# Fitting a helical minibinder to a beta-barrel surface

How can a helix grip a sheet whose surface is mostly greasy, with bulky aromatic rings beside glycines and polar groups at one edge? That is the problem posed by this site on an outer membrane protein beta-barrel domain-containing protein from unclassified Acidobacteriota.

Target sequence: MNQKKAAGKSSLNQFGKLAFVILLFPAGLYAQKIPPTEIYGGFSDFRLKDCCQHVSLWGWQAGASSFIYKNLAATADFGTQYKNVGDYTYKQYEFLFGPQVNIRREGFTGFGHVLFGAMHFNCGGLPACLSNTGPMLGFGGGIDVPLLPTSSRVALRLPQIDWLATRLDGTWHADNLRVALGVVYKLGAR

Starting minibinder, 64 residues long: LSELRRLILRNTKRGDPVRAVAAAFYLLLVVAAEEAGDDEFVRFAERPADEFIRYVEREERESN

In silico complex, binder last:
Amino acid sequence: MNQKKAAGKSSLNQFGKLAFVILLFPAGLYAQKIPPTEIYGGFSDFRLKDCCQHVSLWGWQAGASSFIYKNLAATADFGTQYKNVGDYTYKQYEFLFGPQVNIRREGFTGFGHVLFGAMHFNCGGLPACLSNTGPMLGFGGGIDVPLLPTSSRVALRLPQIDWLATRLDGTWHADNLRVALGVVYKLGAR
Amino acid sequence: LSELRRLILRNTKRGDPVRAVAAAFYLLLVVAAEEAGDDEFVRFAERPADEFIRYVEREERESN
Repeated sequence: MNQKKAAGKSSLNQFGKLAFVILLFPAGLYAQKIPPTEIYGGFSDFRLKDCCQHVSLWGWQAGASSFIYKNLAATADFGTQYKNVGDYTYKQYEFLFGPQVNIRREGFTGFGHVLFGAMHFNCGGLPACLSNTGPMLGFGGGIDVPLLPTSSRVALRLPQIDWLATRLDGTWHADNLRVALGVVYKLGAR
Repeated sequence: LSELRRLILRNTKRGDPVRAVAAAFYLLLVVAAEEAGDDEFVRFAERPADEFIRYVEREERESN
């Protein structure tokens, strides 16, 4: 960044339009150096254990990763899944944040992250089930494969796998695995 | 690195989820430093990771 070029003196008012245009062109080029950011969205499956049984919830997952230092990113992740049980619909929501590292290779990018935040579930009237909210934390990762071989802005996430634990009513529930398939769109400088 | 992976696996199944996540965080930090190719960052990340490993191993011995 060159802030000395942005400094306007009043003695340069005759060059105001020219200085303004000149400053905008270089600043416009540097403004395109916003931190690289990836957004993703796709299909989600959340597998949990409910008293002697494994239960799968299906839904959607989305998030964003902004790279603050080389391959190290801050990630925000949102997931929602549901299951119909008779006439009732159980819904679940995850709101997660944390650090991510990308390991870029030819033909694919692997990534790993640590996530923490909250989870909420709504029982939809299901008997013997009370809607609740609790903290959630875990870790995971996945593989992103570019859609085009060269400088594609689009990649396929195949897969993202997260192990997640939540604390509800003073007890940790750690038998949770979340799997996602989707699309990644890349923004900002490359 | 192998010790952090072992701690993650041990604490995910039978241990403390917070400890498993902490181990995963230190592993992530070391991997990020190595991938960045920053030798100062690698040394910075490895020291607290080693201290964490020794702390957890000491805690496990004292609990048993």

The binder's second helix runs from target Trp163 and Trp172, past Phe139 and Val101, to the edge bearing Tyr69, Lys70 and Arg105. Each trial makes one swap in the template, meaning the best binder so far. All structures and effects on binding here are computed predictions, not measurements.

## Trial 1: alanine 32 to proline

Binder Ala32, in the second helix, rests against target Leu72 and Val101. Is proline here a help, a hindrance or neither?

Result: A large hindrance, by prediction. The variant has no reliable placement on the target. Proline lacks the backbone amide hydrogen that a helix needs, so it probably distorts the main binding helix.

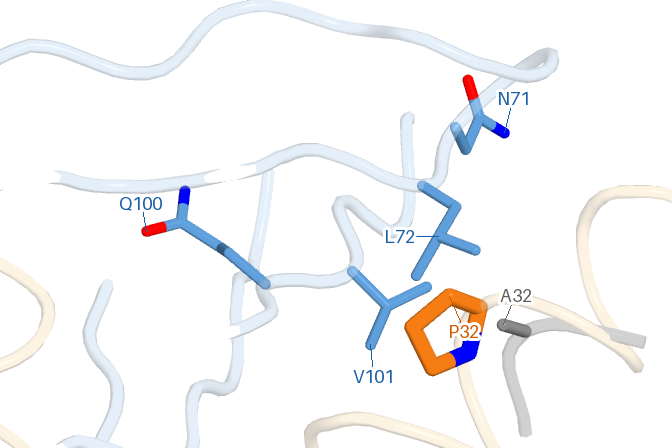
Alanine 32 to proline, overlaid on the earlier pose, with the old side chain gray, the new one orange and target residues, including Leu72 and Val101, blue. These views use one predicted model apiece and draw its polar contacts as dashes; the text follows the consensus of the predictions, so the two can differ.

## Trial 2: proline 17 to glutamate

Binder Pro17, at the start of the second helix, nestles among target Trp163, Ala165 and Trp172. Does glutamate leave the target bound more firmly?

Result: No, far less firmly, as modelled. No convincing complex emerges. Proline's nonpolar ring suits tryptophan faces, whereas a carboxylate would likely pay heavily to shed water there.

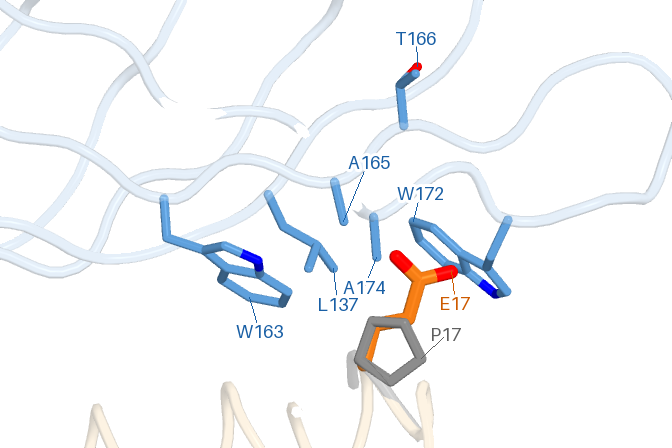
Proline 17 to glutamate, overlaid on the earlier pose, near target Trp163, Ala165 and Trp172.

## Trial 3: glutamate 35 to glutamine

Late in the second helix, binder Glu35 touches target Asn71 and Ile103 and forms a salt bridge with Arg105. If we swap in glutamine, do we lose affinity?

Result: Yes, predicted affinity falls. Gln35 keeps only the Ile103 contact. Since the two side chains are similar in size, the lost charge pairing is the likely cause.

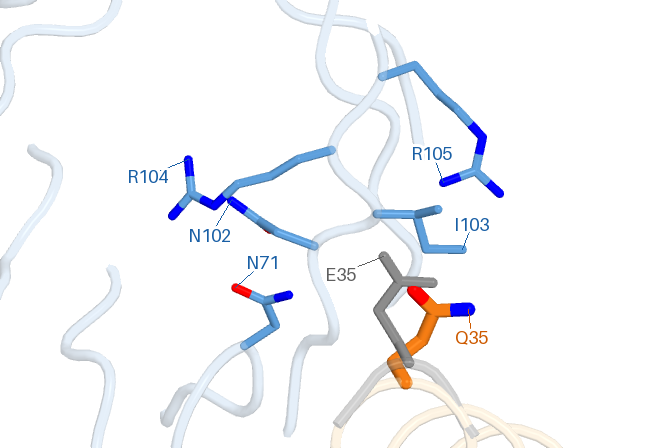
Glutamate 35 to glutamine, beside target Asn71, Ile103 and Arg105.

## Trial 4: alanine 36 to glutamine

Binder Ala36 ends the second helix, touching target Lys70 and forming a backbone hydrogen bond with it. Assume glutamine is introduced. Is binding predicted to drop?

Result: Yes, it is predicted to drop. Gln36 touches target Tyr69 and Lys70, and binder Leu28 reaches target Gly112, but the hydrogen bond disappears. The longer side chain may prevent the close approach that bond requires.

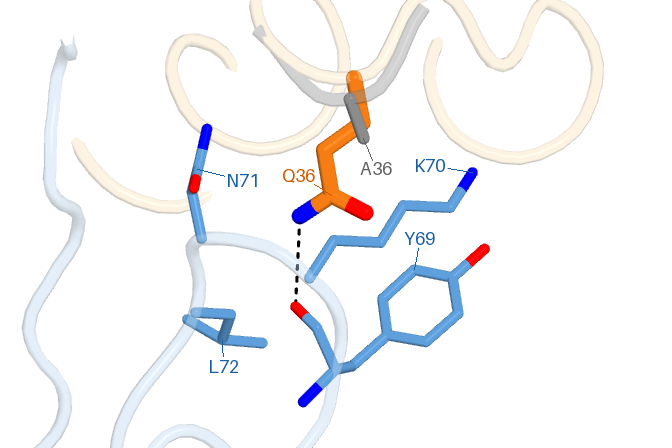
Alanine 36 to glutamine, beside target Tyr69 and Lys70.

## Trial 5: leucine 28 to isoleucine

Midway along the second helix, binder Leu28 covers target Pro99, Gln100, Val101 and His113. Would isoleucine make a stronger or a weaker candidate?

Result: Neither; it is predicted to be about equivalent, and leucine stays. Ile28 trades target Gln100 for Gly112 and keeps the other contacts, suggesting that either aliphatic shape fits.

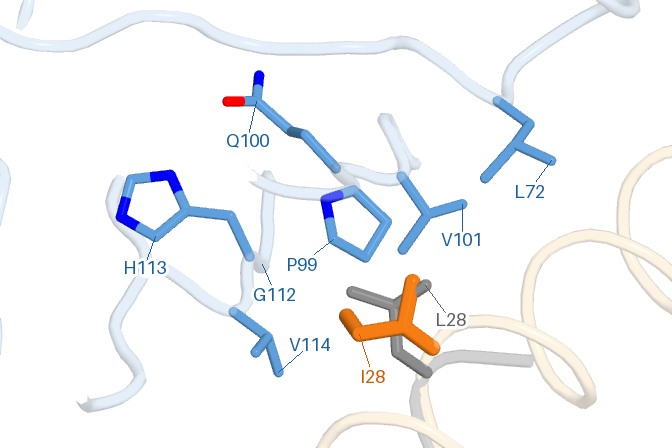
Leucine 28 to isoleucine, among target Pro99, Gln100, Val101, Gly112 and His113.

## Trial 6: glutamate 3 to proline

Binder Glu3 sits at the start of the first helix, with no lasting target contact. What is your verdict on proline: help, hindrance or neither?

Result: A predicted help, and Pro3 enters the template. It makes no lasting contact either, so the interface does not explain the gain. A helix's first turn accommodates proline well, and its rigidity may steady this end.

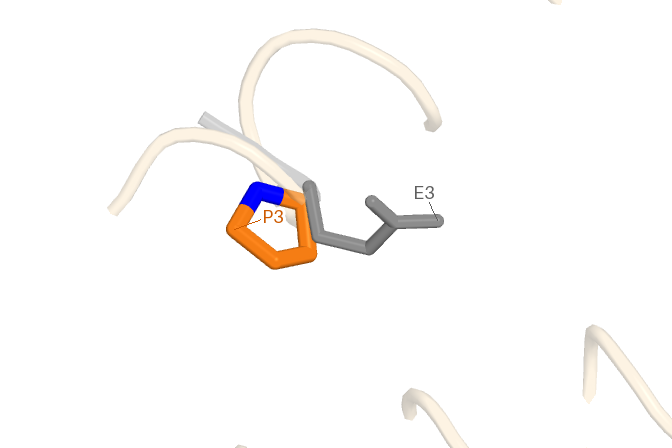
Glutamate 3 to proline, with no target residue close enough to draw.

## Trial 7: alanine 24 to isoleucine

Binder Ala24, in the second helix, lies against target Phe139. Does isoleucine hold the target more firmly than the template does?

Result: No, the predicted hold is far weaker, with no dependable bound arrangement. Isoleucine branches right beside the backbone and probably crowds a closely fitted spot.

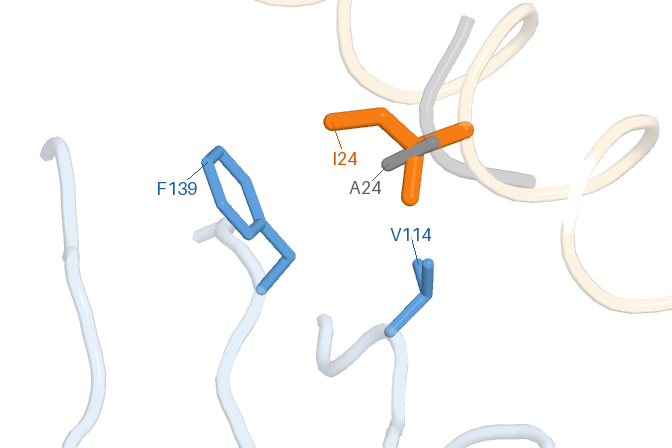
Alanine 24 to isoleucine, near target Val114 and Phe139.

## Trial 8: valine 42 to glutamate

Binder Val42, in the third helix, does not consistently touch the target. If we put glutamate there, do we lose affinity?

Result: No, predicted affinity is roughly kept, and the template is unchanged. Glu42 also stays off the interface, which may be why its charge is tolerated.

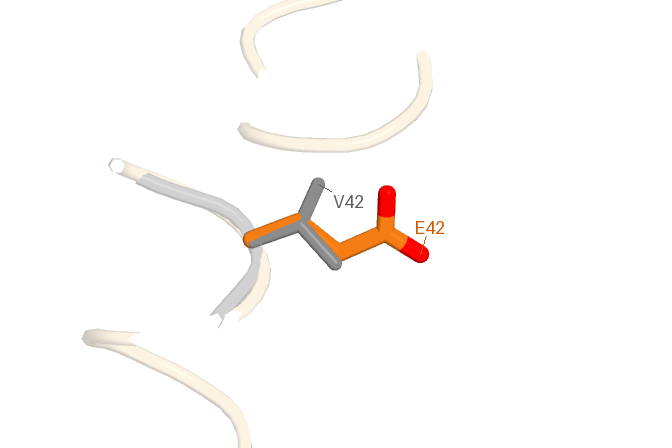
Valine 42 to glutamate, with no target residue nearby.

## Trial 9: leucine 7 to valine

Binder Leu7, in the first helix, has no regular partner on the target. Suppose it becomes valine. Is binding expected to drop?

Result: No, it is expected to stay about level, and leucine remains. Val7 finds no partner either, so shortening this side chain apparently costs the interface nothing.

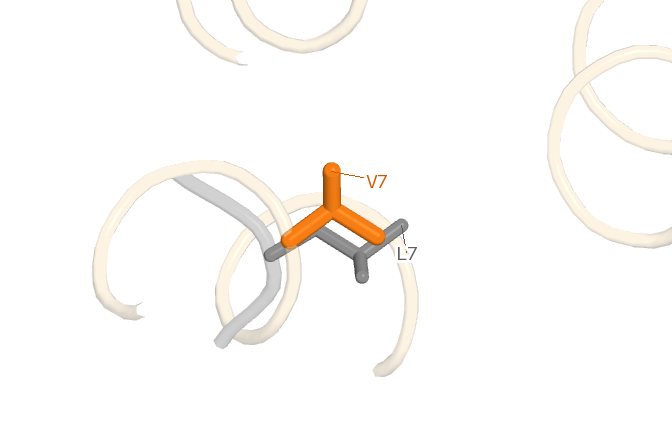
Leucine 7 to valine, with no target residue in view.

## Trial 10: arginine 54 to glutamate

Binder Arg54, in the third helix, makes no persistent target contact. Would reversing its charge with glutamate give a stronger or a weaker candidate?

Result: Neither; computed binding is much the same, and arginine stays. Glu54 also lies clear of the target, presumably too distant for its charge to matter.

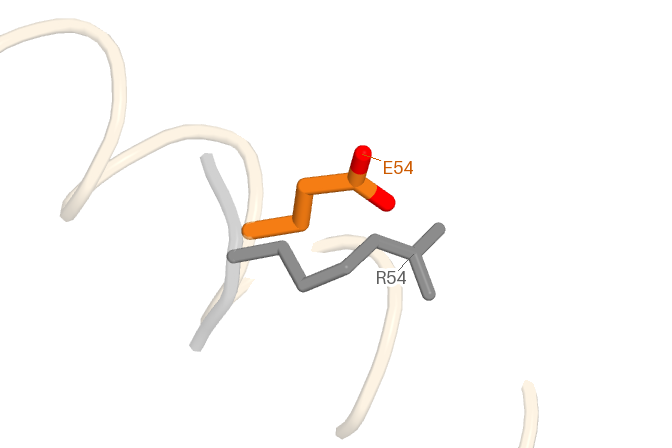
Arginine 54 to glutamate, with no target residue within drawing range.

## Trial 11: threonine 12 to isoleucine

Binder Thr12, in the first helix, leans on target Trp163. Is isoleucine a help, a hindrance or neither?

Result: A help, as predicted, and Ile12 joins Pro3 in the template. It touches target Phe139 as well as Trp163, while binder Leu28 picks up target Gly112. Replacing a hydroxyl with a larger hydrocarbon group likely gives better coverage of the aromatic patch.

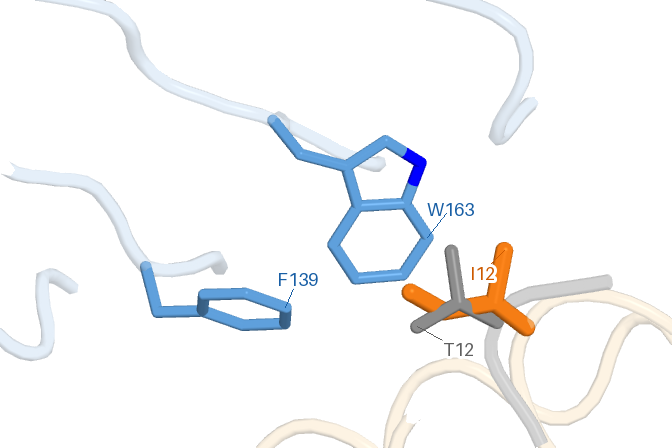
Threonine 12 to isoleucine, beside target Phe139 and Trp163.

## Trial 12: arginine 54 to glutamate

Binder Arg54 still sits off the interface, now in a template carrying Ile12. Does glutamate leave the target bound more firmly in this setting?

Result: No, about as firmly, according to the prediction. Glu54 again has no stable target contact, and the swap is not carried forward.

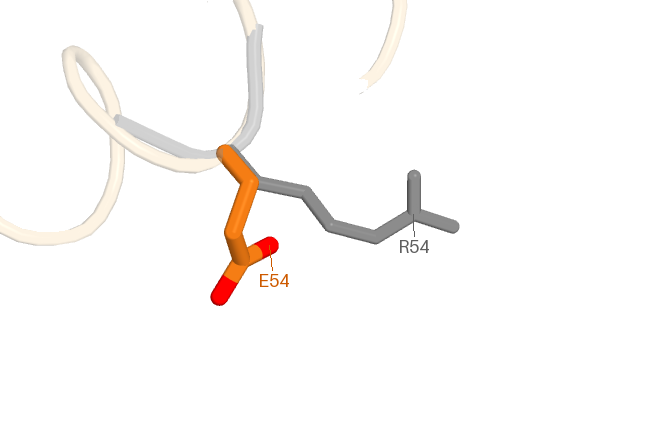
Arginine 54 to glutamate, again with no target residue nearby.

## Trial 13: leucine 28 to phenylalanine

In the current template, binder Leu28 meets target Pro99, Val101, Gly112, His113 and Val114. If we install phenylalanine, do we lose affinity?

Result: Yes, predicted affinity falls sharply. Phe28 loses Pro99 but keeps the rest. Binder Val31 gains target Val101, while binder Phe25 loses target Val114. Given that isoleucine is tolerated, the broad, rigid ring probably alters how the helix sits.

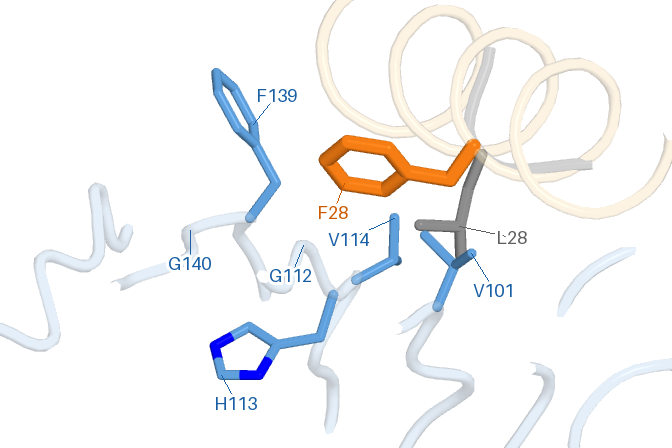
Leucine 28 to phenylalanine, with the old binder overlaid on the new pose, near target Val101, Gly112, His113 and Val114.

## Trial 14: phenylalanine 25 to proline

Binder Phe25, in the middle of the second helix, presses against target Pro99 and Val114. Assume proline replaces it. Is binding predicted to drop?

Result: Yes, it is predicted to drop steeply, and the binder cannot be placed with confidence. The swap removes a large nonpolar surface and probably kinks the helix; this trial cannot separate the two effects.

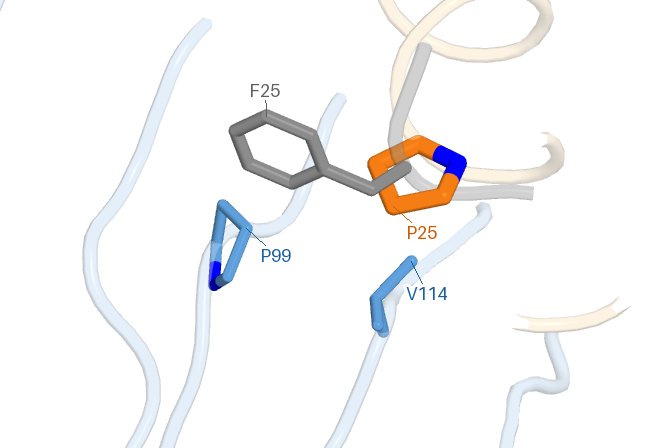
Phenylalanine 25 to proline, near target Pro99 and Val114.

## Trial 15: alanine 24 to leucine

Binder Ala24 still faces target Phe139. Would leucine, which branches farther from the backbone than isoleucine, make a stronger or a weaker candidate than the template?

Result: Far weaker, the prediction suggests, with no trustworthy bound structure. Leucine is comfortable in helices, so bulk looks like the problem it shares with isoleucine here.

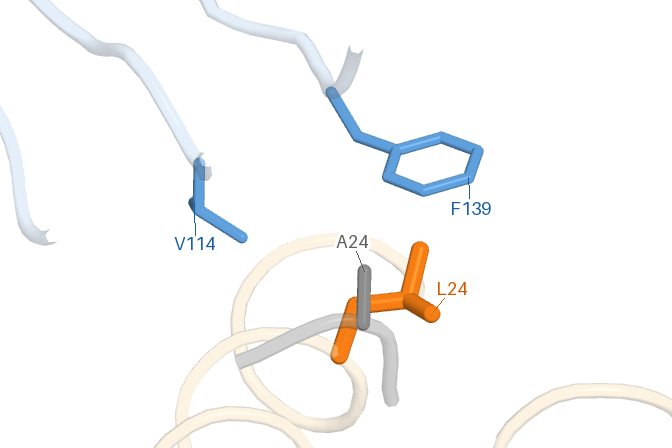
Alanine 24 to leucine, near target Val114 and Phe139.

## Trial 16: alanine 24 to methionine

Methionine offers an unbranched chain where binder Ala24 meets target Phe139. Does it help, hinder or do neither?

Result: It hinders predicted binding, though less severely than the branched residues. Met24 touches target Phe139 and Val114, but binder Phe25 loses its Val114 contact. The flexible chain may squeeze in at its neighbor's expense.

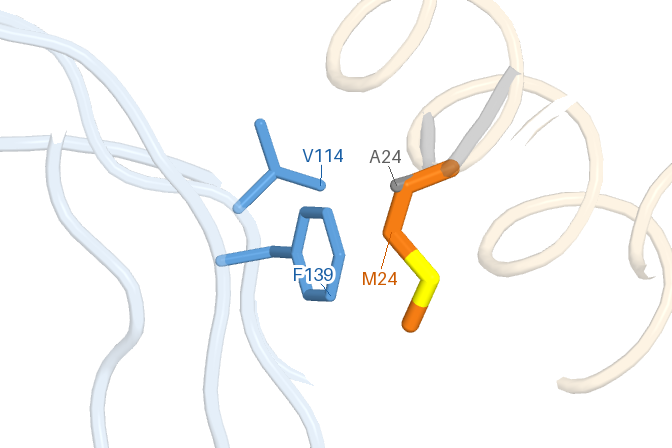
Alanine 24 to methionine, near target Val114 and Phe139.

## Trial 17: alanine 36 to lysine

Binder Ala36 retains its contact and backbone hydrogen bond with target Lys70. Does lysine here leave the target bound more firmly?

Result: No, modelled binding is far weaker, and no clear docking arrangement appears. Like glutamine, lysine may be too long, and repulsion from target Lys70 could add to the penalty.

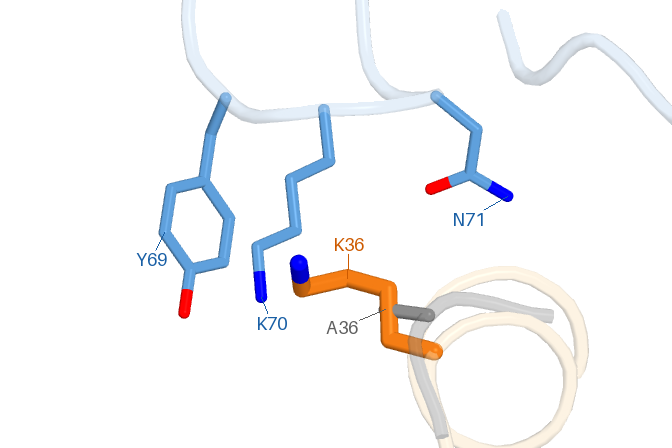
Alanine 36 to lysine, near target Tyr69, Lys70 and Asn71.

## Trial 18: proline 48 to arginine

Binder Pro48, in the third helix, has no sustained contact with the target. If we swap it for arginine, do we lose affinity?

Result: No, we gain predicted affinity, and Arg48 enters the template. It too stays off the target, and binder Glu35 stops touching target Asn71, so contacts do not explain the gain. Removing proline may let the third helix settle more favorably.

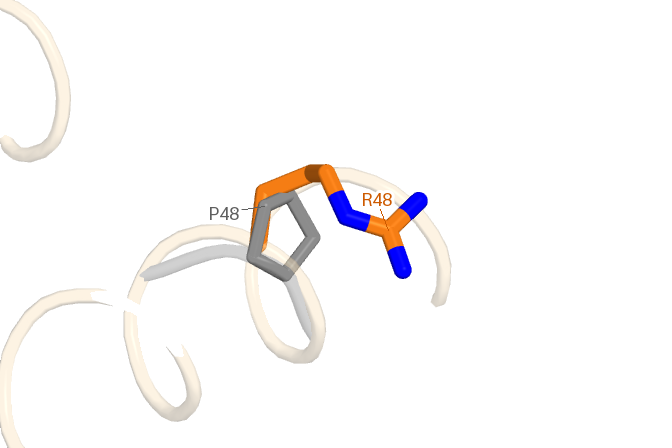
Proline 48 to arginine, with no target residue close enough to show.

## What this target wants from a binder

The best design combines glutamate 3 to proline, threonine 12 to isoleucine and proline 48 to arginine. It is predicted to bind far better than the starting design, with a confidently modelled interface.

Final sequence: LSPLRRLILRNIKRGDPVRAVAAAFYLLLVVAAEEAGDDEFVRFAERRADEFIRYVEREERESN

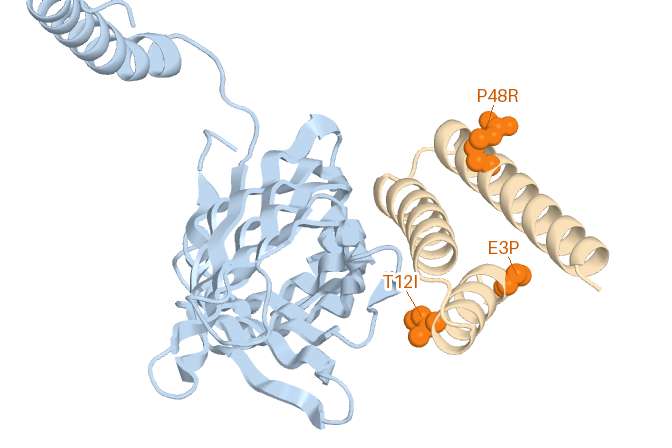
The whole final complex, with the target pale blue, the binder pale orange and side chains that differ from the start as orange spheres.

The predictions favor nonpolar binder residues against the target's aromatic rings: Pro17 at Trp163 and Trp172, and Ile12 across Phe139 and Trp163. Along the binder's second helix, they favor a small Ala24, a medium aliphatic residue at 28, and keeping Phe25 and Ala32, though those two are compared only with proline. At the polar edge, they favor a negative Glu35 opposite target Arg105 and a compact Ala36 beside target Lys70. Binder Ile8, Val18, Ala20, Val21, Val31, Asp38 and Phe41 also make contacts but remain untested.

Away from the interface, the predictions favor Pro3 and Arg48 and are indifferent to the swaps tried at 7, 42 and 54. They argue against proline inside the second helix, negative charge at 17, added bulk at 24, an aromatic ring at 28, neutralizing 35, and long side chains, especially a positive one, at 36.